# Reworking a nanobody against a DUF3168 domain-containing protein, change by change

The target is a DUF3168 domain-containing protein from Paenibacillaceae, and the binder is a nanobody. Both chains are numbered straight along the sequences shown.

Target sequence: MNKVISLRIALRTLLGAVHSRVFYEIAPEDAEYPLGSFLLSNSYDDGTMENFVLEVDGWDSPEDGDTTALETLMDAFDKAIHKQVIRTNGMAFIIYRENRLPLDDPDKRLRGRRIIYQVRTFGGG

Starting nanobody: QVQLQESGGGLVQAGGSLRLSCAASGSILSDDDVTWYRQAPGKQREWVATMAEDDIEIYASSVEGRFTLSRDNAKNTVYLQMNSLKPEDTAVYYCNLKTRRAQYWGQGTQVTVSS

Here is the predicted structure of the unmutated complex.
């Protein structure tokens, strides 16, 4: 199985245990808020293995602009994957949080948050 | 800037033990990864074990249960304790340090396991 596909499946399992509405890359247009998405947005080879950048996004549309539910969701995602070791396809992956940032949307009712992770790869020779 | 020196290799009978050392010329930080690789003649380099951030230890399946990582921060050294050695463990063992900005390699230490 392709290394990227195996990693995506494992990530969906970990994030999906936190919240039922988690999608790869793009959520369906009719998905209810709050929701999450994740993307392996980049990769690079450091001379030892191909490593990845993982983006985990959360979105909410709170009527009063209160982001408490969104921040709680993002913290739960982070607890599920920061410093987690994933073993799949003869490889090991470890996930490190790099930074957090808000996301803008033309719809001013939407609130978005992104956590960026480095995924370091070991094995798979 | 950082120099790595492996030591502790040698000749040992199957079933024996060796402890490899990877000594760094500077501090090994808590978010640095120290990895052991090995390479036998005519084969590709093989990942063996990694001591990752916060002393998370990850082992290749071929060595899990037999090899153990440890560290001594005062000496800027990571150790690989190799027990129950097999002839297929014969290789040059290399230490690799990955920091936020760079990676460094040692020159390697030979491990030979006789039948």
């Amino acid at each position: 199985m392709n290394k990227v596909i195996s990693l995506r499946i494992a990530l969906r399992t970990l994030l999906g245990a936190v919240h039922s509405r988690v999608f790869y890359e793009i959520a369906p247009e009719d998905a209810e808020y709050p929701l999450g998405s994740f993307l392996l947005s980049n990769s690079y080879d450091d001379g030892t293995m191909e490593n990845f950048v993982l983006e985990v996004d959360g979105w909410d549309s709170p009527e009063d602009g209160d982001t408490t539910a969104l921040e709680t969701l993002m913290d739960a995602f982070d607890k599920a994957i920061h410093k987690q070791v994933i073993r799949t396809n003869g490889m090991a992956f470890i996930i490190y949080r790099e930074n957090r940032l808000p996301l803008d949307d033309p719809d001013k009712r939407l609130r978005g948050r992104r956590i960026i992770y480095q995924v370091r790869t070991f094995g798979g020779g | 800037q950082v120099q790595l020196q492996e030591s502790g290799g040698g000749l040992v009978q199957a079933g024996g033990s060796l402890r490899l050392s990877c000594a760094a010329s500077g501090s090994i930080l808590s978010d640095d990864d120290v990895t052991w690789y090995r390479q036998a003649p005519g084969k590709q380099r093989e990942w063996v074990a990694t001591m990752a951030e916060d002393d998370i230890e990850i082992y290749a399946s071929s060595v899990e249960g037999r090899f153990t990582l440890s560290r001594d921060n005062a000496k800027n050294t990571v150790y690989l304790q190799m027990n129950s050695l097999k002839p297929e463990d014969t290789a040059v063992y290399y230490c690799n340090l990955k920091t936020r900005r760079a990676q460094y390699w040692g020159q390697g230490t030979q491990v030979t396991v006789s039948s």

Every structure and every outcome here is computed, not measured, and any of them could be mistaken.

## 1. I56M

We begin in CDR2 with I56M, a single change to the starting nanobody, which is the first working design. The variant is predicted to diminish binding. In the working design, I56 only grazes the target's K83, V85 and I94, and the model finds no reliable placement for M56. Both side chains are nonpolar, so such light contacts don't explain the drop. I56 stays.

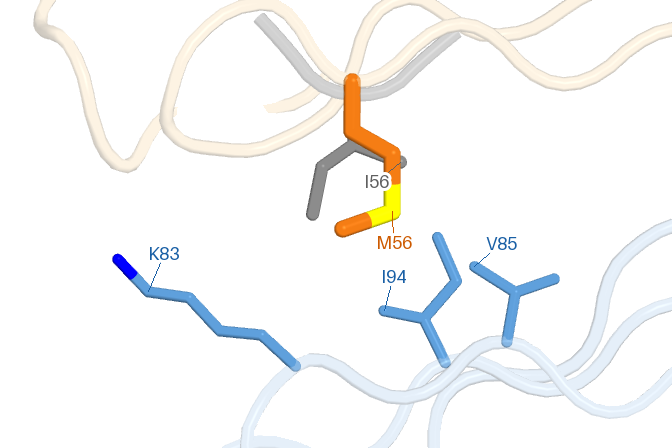
Close-up of I56M, with the old side chain in gray, the new one in orange and the target's K83, V85 and I94 in blue. Each close-up shows one of several predicted models, with close polar atoms joined by dashes; the text follows the consensus of the predictions, so the two can differ.

## 2. A52I/Q103S

Next come two changes at once, A52I in CDR2 and Q103S in CDR3. This variant scores below the working design. A52 lightly touches the target's I94 and Y96, while the Q103 side chain hydrogen-bonds to the backbone of the target's D46. Neither new residue is placed with confidence. Serine is shorter than glutamine, so it may not reach D46, but the pair was tried together and we can't divide the blame.

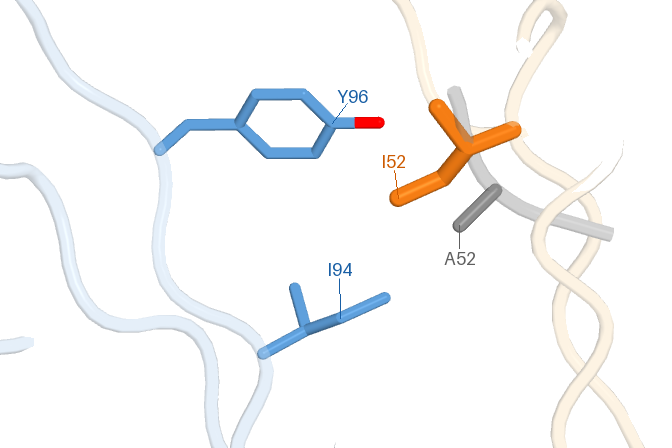
Close-up of A52I, with the target's I94 and Y96.

## 3. S30D/D33T

Now CDR1, with S30D and D33T. The variant is predicted to diminish binding sharply. S30 has no steady contact with the target. D33 is busy: it hydrogen-bonds to the target's Y96, and it packs against and forms a salt bridge with the target's R120. Threonine carries no charge, so losing that salt bridge is a likely part of the problem. The new pose is uncertain, though, and S30D may contribute.

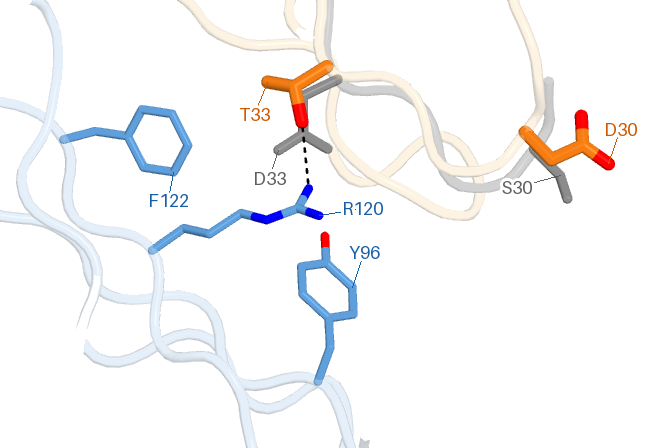
Close-up of S30D and D33T, with the target's Y96, R120 and F122.

## 4. A52E/E53D

Back in CDR2, this variant joins A52E to E53D, and it scores far below the working design. A52 sits lightly against the target's I94 and Y96, and E53 packs on the target's K83. The model can't place either replacement dependably. One plausible reason is that E52 brings bulk and charge to a spot where a small alanine brushes a nonpolar isoleucine. E53D changes at the same time, so its share is unknown.

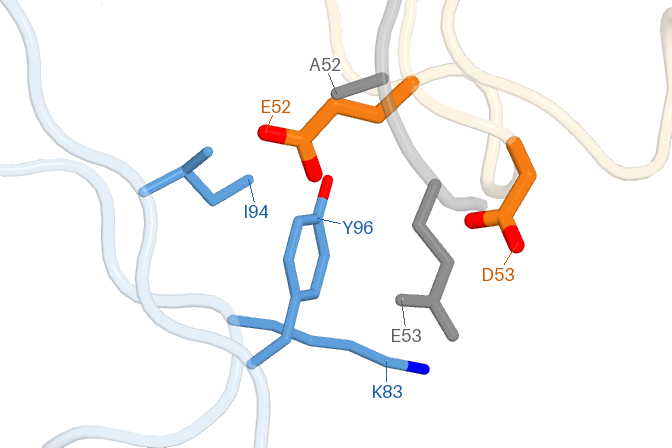
Close-up of A52E and E53D, laid onto the earlier design's pose, with the target's K83, I94 and Y96.

## 5. Q103R

Here Q103R in CDR3 is tested alone, and a large loss of binding is predicted. The working design's Q103 side chain hydrogen-bonds to the backbone of the target's D46. For R103, no trustworthy pose emerges. An arginine near an acidic residue might sound attractive, but it is also longer and charged, and perhaps it can't take glutamine's place here. The working design keeps Q103.

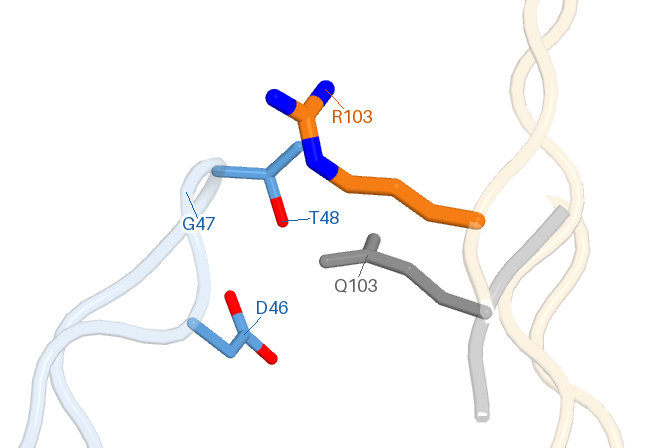
Close-up of Q103R, with the target's D46, G47 and T48.

## 6. D54S

D54S swaps an acidic CDR2 residue for a small, neutral one. The variant scores below the working design. That is hard to read from the interface, because D54 has no steady contact with the target to begin with, and S54 has no confident placement. The change removes a negative charge, but these contacts don't show whether that is the cause.

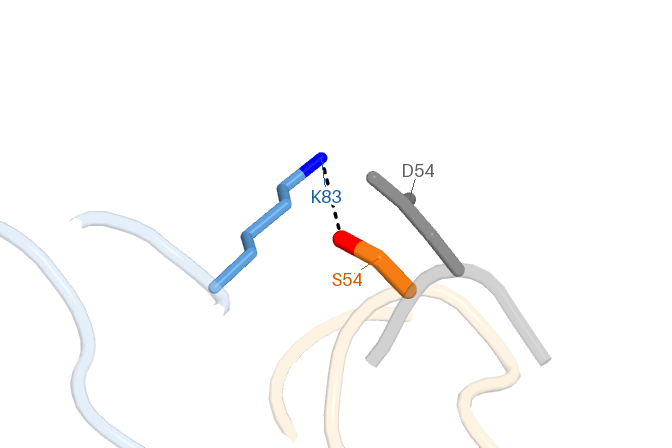
Close-up of D54S, with the target's K83.

## 7. D54E

What if the charge at that position stays and only the length grows? That is D54E, and it is predicted to diminish binding by a wide margin. Again the original aspartate has no steady target contact, and the model is unsure where E54 goes. Keeping the negative charge is evidently not enough in the prediction. The extra length may be unwelcome, though no contact confirms it.

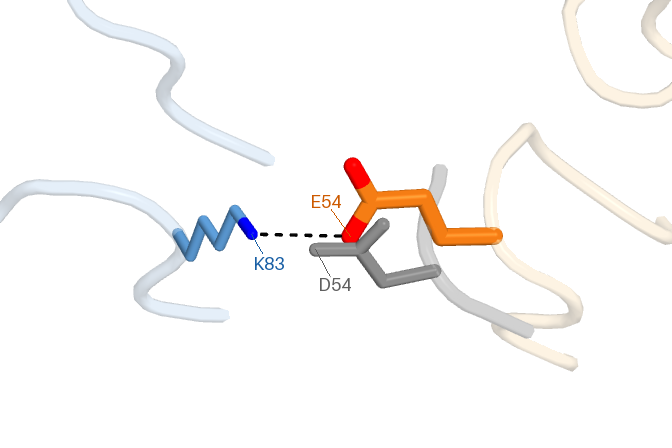
Close-up of D54E, with the target's K83.

## 8. E53F

Next door is E53F, which trades an acid for an aromatic ring. This variant is predicted to boost binding, so F53 joins the working design. E53 packs only on the target's K83. F53 still packs there and also reaches the target's I94 and Y96. The likely reason is that a large aromatic side chain suits this partly nonpolar surface better than a charged one. Elsewhere, the binder's K98 stops packing on the target's T48, evidently a tolerable loss.

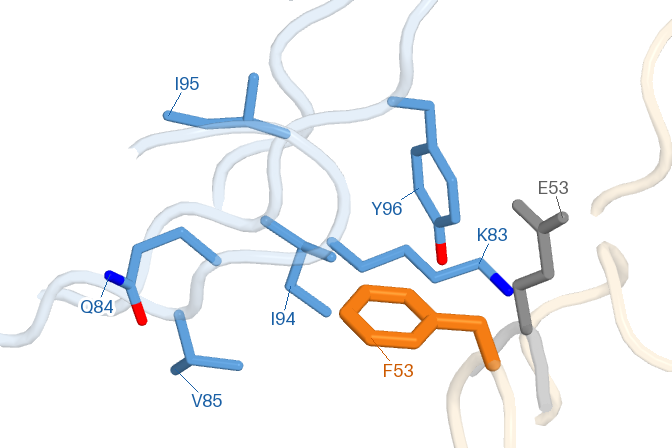
Close-up of E53F, with the target's K83, V85, I94 and Y96 among the residues drawn.

## 9. I56M/Y59P

I56M returns, this time with Y59P, also in CDR2. The variant scores above the working design, and both changes are carried forward. M56 only brushes the target's V85, and position 59 keeps its backbone hydrogen bond to the target's R87. The gains lie in CDR1: D31 now packs on the target's Y96 and makes a backbone hydrogen bond to R120, while D33 adds packing on F122. The binder's D54 gives up a salt bridge with the target's K83. Proline may stiffen the loop, but the contacts can't tell us which change helps.

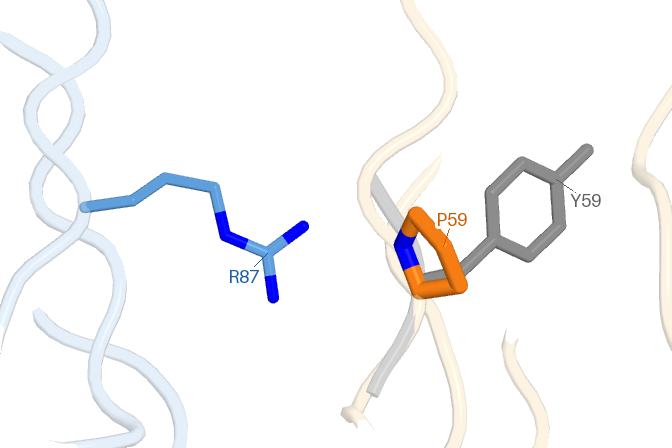
Close-up of Y59P, with the target's R87.

## 10. D31S/F53E

This variant combines D31S in CDR1 with F53E, which restores the starting residue at 53. It scores far below the working design. S31 barely meets the target's R120, losing the packing on Y96 and the backbone hydrogen bond that D31 makes. E53 gains a salt bridge with the target's K83 and a backbone hydrogen bond to Y96, but no longer packs on V85 or I94. Those two are nonpolar, so the loss of the aromatic ring probably matters, alongside whatever D31S costs.

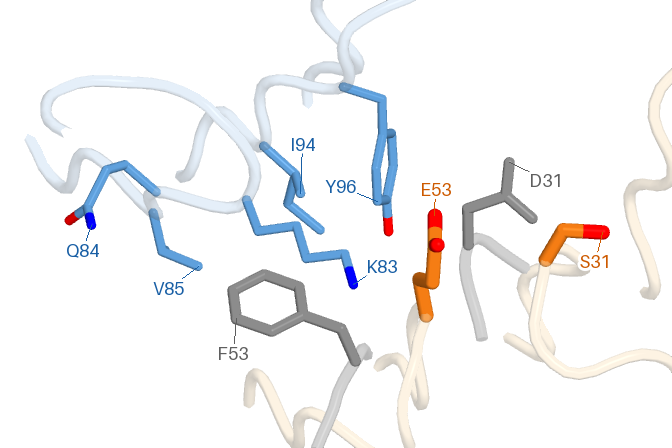
Close-up of D31S and F53E, with the target's K83, V85, I94 and Y96 among the residues drawn.

## 11. K98Y/Q103Y

We move to CDR3 for K98Y and Q103Y, two tyrosines at once. The variant is predicted to diminish binding. K98 forms a salt bridge with the target's D46, a hydrogen bond to T48 and a backbone hydrogen bond to R120. Y98 instead packs on the target's M49, N51 and R120 and hydrogen-bonds to N51. Y103 hydrogen-bonds to D46 and packs on D46 and M49. That is plenty of new contact, so the list alone doesn't account for the decline.

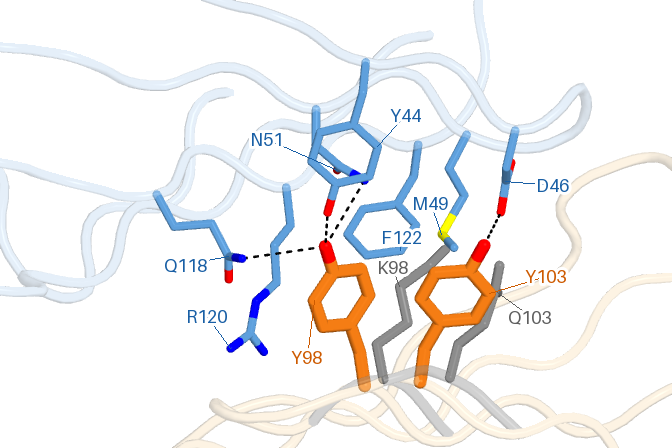
Close-up of K98Y and Q103Y, with the target's D46, M49, N51 and R120 among the residues drawn.

## 12. K98Q/T99R

The same loop gets K98Q together with T99R. This variant scores above the working design, which now takes on both changes. Q98 gives up the lysine's salt bridge with the target's D46, hydrogen-bonds to N51 and packs on R120. R99, like T99 before it, only skims R120. Elsewhere, the binder's D31 gains a salt bridge with the target's K83, and Y37 packs on M49. Tyrosine at 98 also bonds to N51, so that bond alone can't explain the gain. The cause stays open.

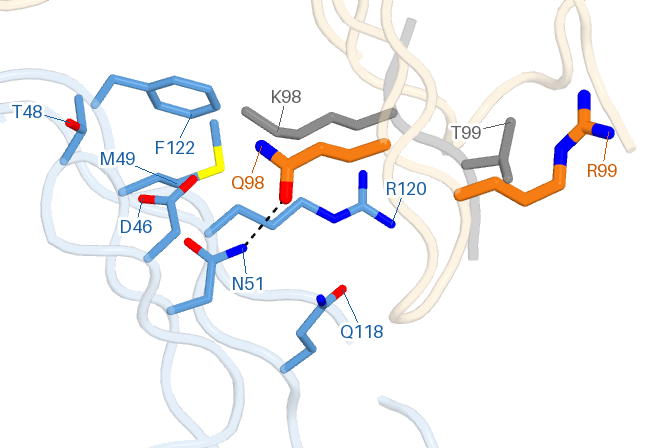
Close-up of K98Q and T99R, with the target's D46, T48, N51 and R120 among the residues drawn.

## 13. T50Y/R99Q

T50Y in CDR2 is paired with R99Q in CDR3, and the variant is predicted to diminish binding greatly. T50 packs on the target's F122, and R99 makes only slight contact with R120. Neither replacement settles into a confident pose. Tyrosine is much bulkier than threonine and may crowd this spot, but R99Q could share the cost.

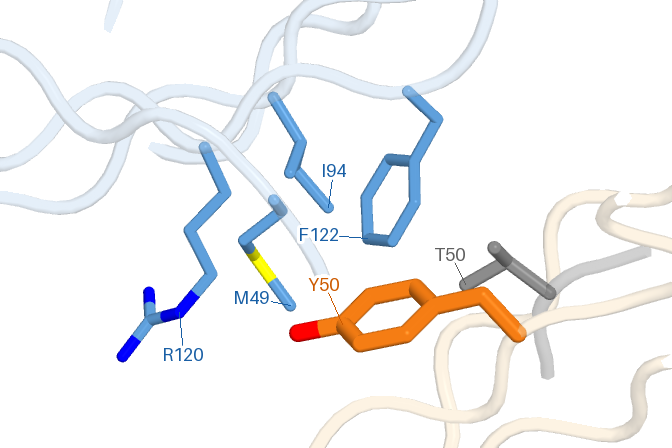
Close-up of T50Y, with the target's M49, I94, R120 and F122.

## 14. D32W/D33E

In CDR1, D32W and D33E go in together. The variant scores far below the working design. W32 finds no steady contact. E33 keeps the hydrogen bond to the target's Y96 and the salt bridge with R120, but loses packing on F122. Neighboring D31 drops its contacts with the target's K83, Y96 and R120. Perhaps the bulky tryptophan disturbs the loop, though D33E could do so too.

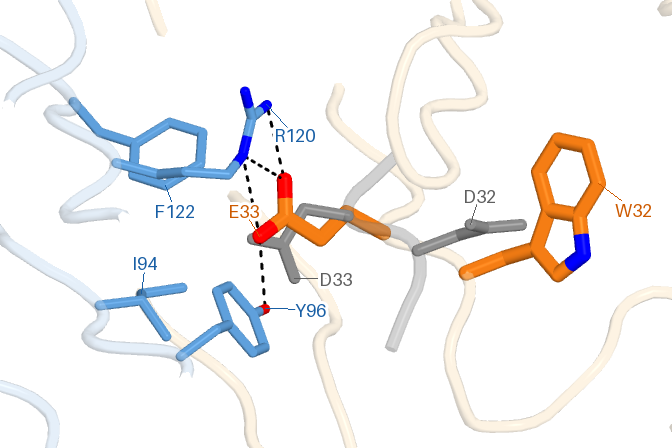
Close-up of D32W and D33E, with the target's I94, Y96, R120 and F122.

## 15. N96K/R101S

Two CDR3 changes follow, N96K and R101S, and binding is predicted to fall. K96 gains a hydrogen bond to the target's T48, where N96 only grazes M49. R101, however, forms a salt bridge with the target's E98, and S101 merely touches Q118. Serine has no charge to offer E98, a reasonable explanation for the loss. Still, the binder's Q98 also loses its bond to the target's N51, and the two changes aren't separated.

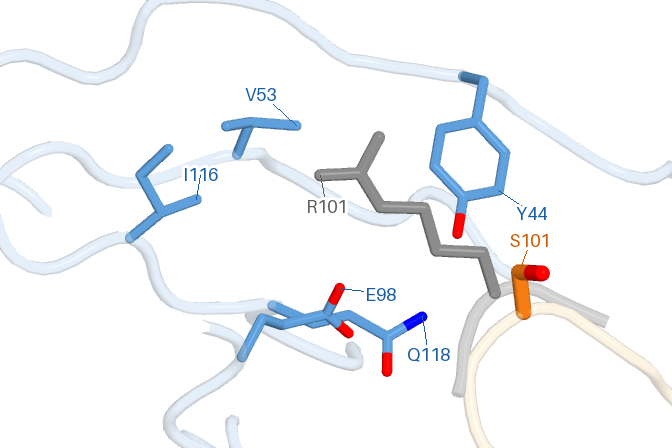
Close-up of R101S, with the target's V53, E98, I116 and Q118 among the residues drawn.

## 16. F53Q/R99E

Position 53 comes up again, with F53Q beside R99E. The variant scores far below the working design. Q53 keeps packing on the target's K83 and Y96 and adds a backbone hydrogen bond to Y96, but contact with V85 and I94 goes. A polar side chain is probably a poorer match for those nonpolar residues. E99 only skims the target's R120, despite the opposite charges, and D31 loses its contacts, so F53Q may not act alone.

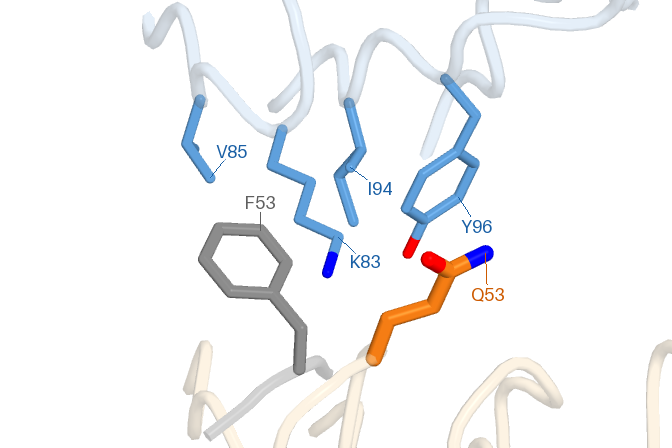
Close-up of F53Q, with the target's K83, V85, I94 and Y96.

## 17. D31E/Q103L

Finally, D31E in CDR1 meets Q103L in CDR3, and the variant is predicted to diminish binding severely. D31 has a salt bridge with the target's K83, packing on Y96 and a backbone hydrogen bond to R120. E31 keeps the charge but holds none of these steadily, perhaps because it is longer. Q103 packs on the target's Y44 and M49, whereas L103 packs on D46. The two changes can't be weighed separately.

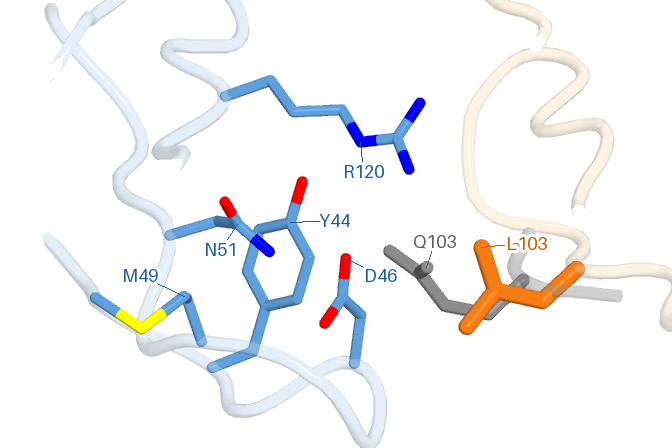
Close-up of Q103L, with the target's Y44, D46, M49 and N51 among the residues drawn.

## The design that stands

The best design overall is the working design as K98Q/T99R leaves it, carrying E53F, I56M, Y59P, K98Q and T99R. It is predicted to bind far better than the starting nanobody, in a pose the model holds with confidence.

Final nanobody: QVQLQESGGGLVQAGGSLRLSCAASGSILSDDDVTWYRQAPGKQREWVATMAFDDMEIPASSVEGRFTLSRDNAKNTVYLQMNSLKPEDTAVYYCNLQRRRAQYWGQGTQVTVSS

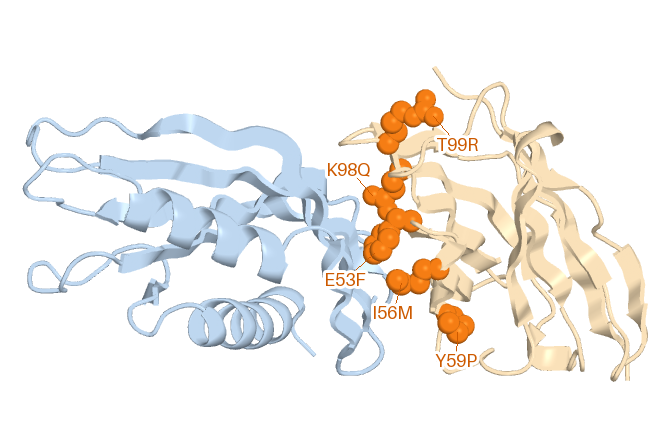
The whole final complex, with the target in pale blue, the binder in pale orange and the side chains that differ from the start as orange spheres.

## What this target wants from a binder

The predictions favor an aromatic side chain at position 53, where F53 covers the target's K83, V85, I94 and Y96. Glutamate and glutamine there lose V85 and I94, and their variants fall far behind, though each has a partner change.

In CDR1, they favor short acidic side chains. D33 faces the target's Y96, R120 and F122, and D31 meets K83, Y96 and R120. Every variant that replaces either one drops sharply, always with a second change aboard. D54 is best left alone too: serine and glutamate each cost binding on their own, for reasons the contacts leave unclear.

In CDR3, R101 offers a positive charge to the target's E98. Q103 is worth keeping, since arginine alone is costly and serine, tyrosine and leucine all appear in declining variants. Glutamine at 98 looks useful alongside R99, but neither has been tested alone.

Small residues seem safer at 50 and 52, where every bulkier replacement comes with a predicted loss, again in paired variants. M56 loses ground alone and gains beside P59 once F53 is present, so treat that pair as a unit. Above all, the predictions advise against putting polar or charged groups over V85 and I94, or giving up the acidic residues that face K83 and R120.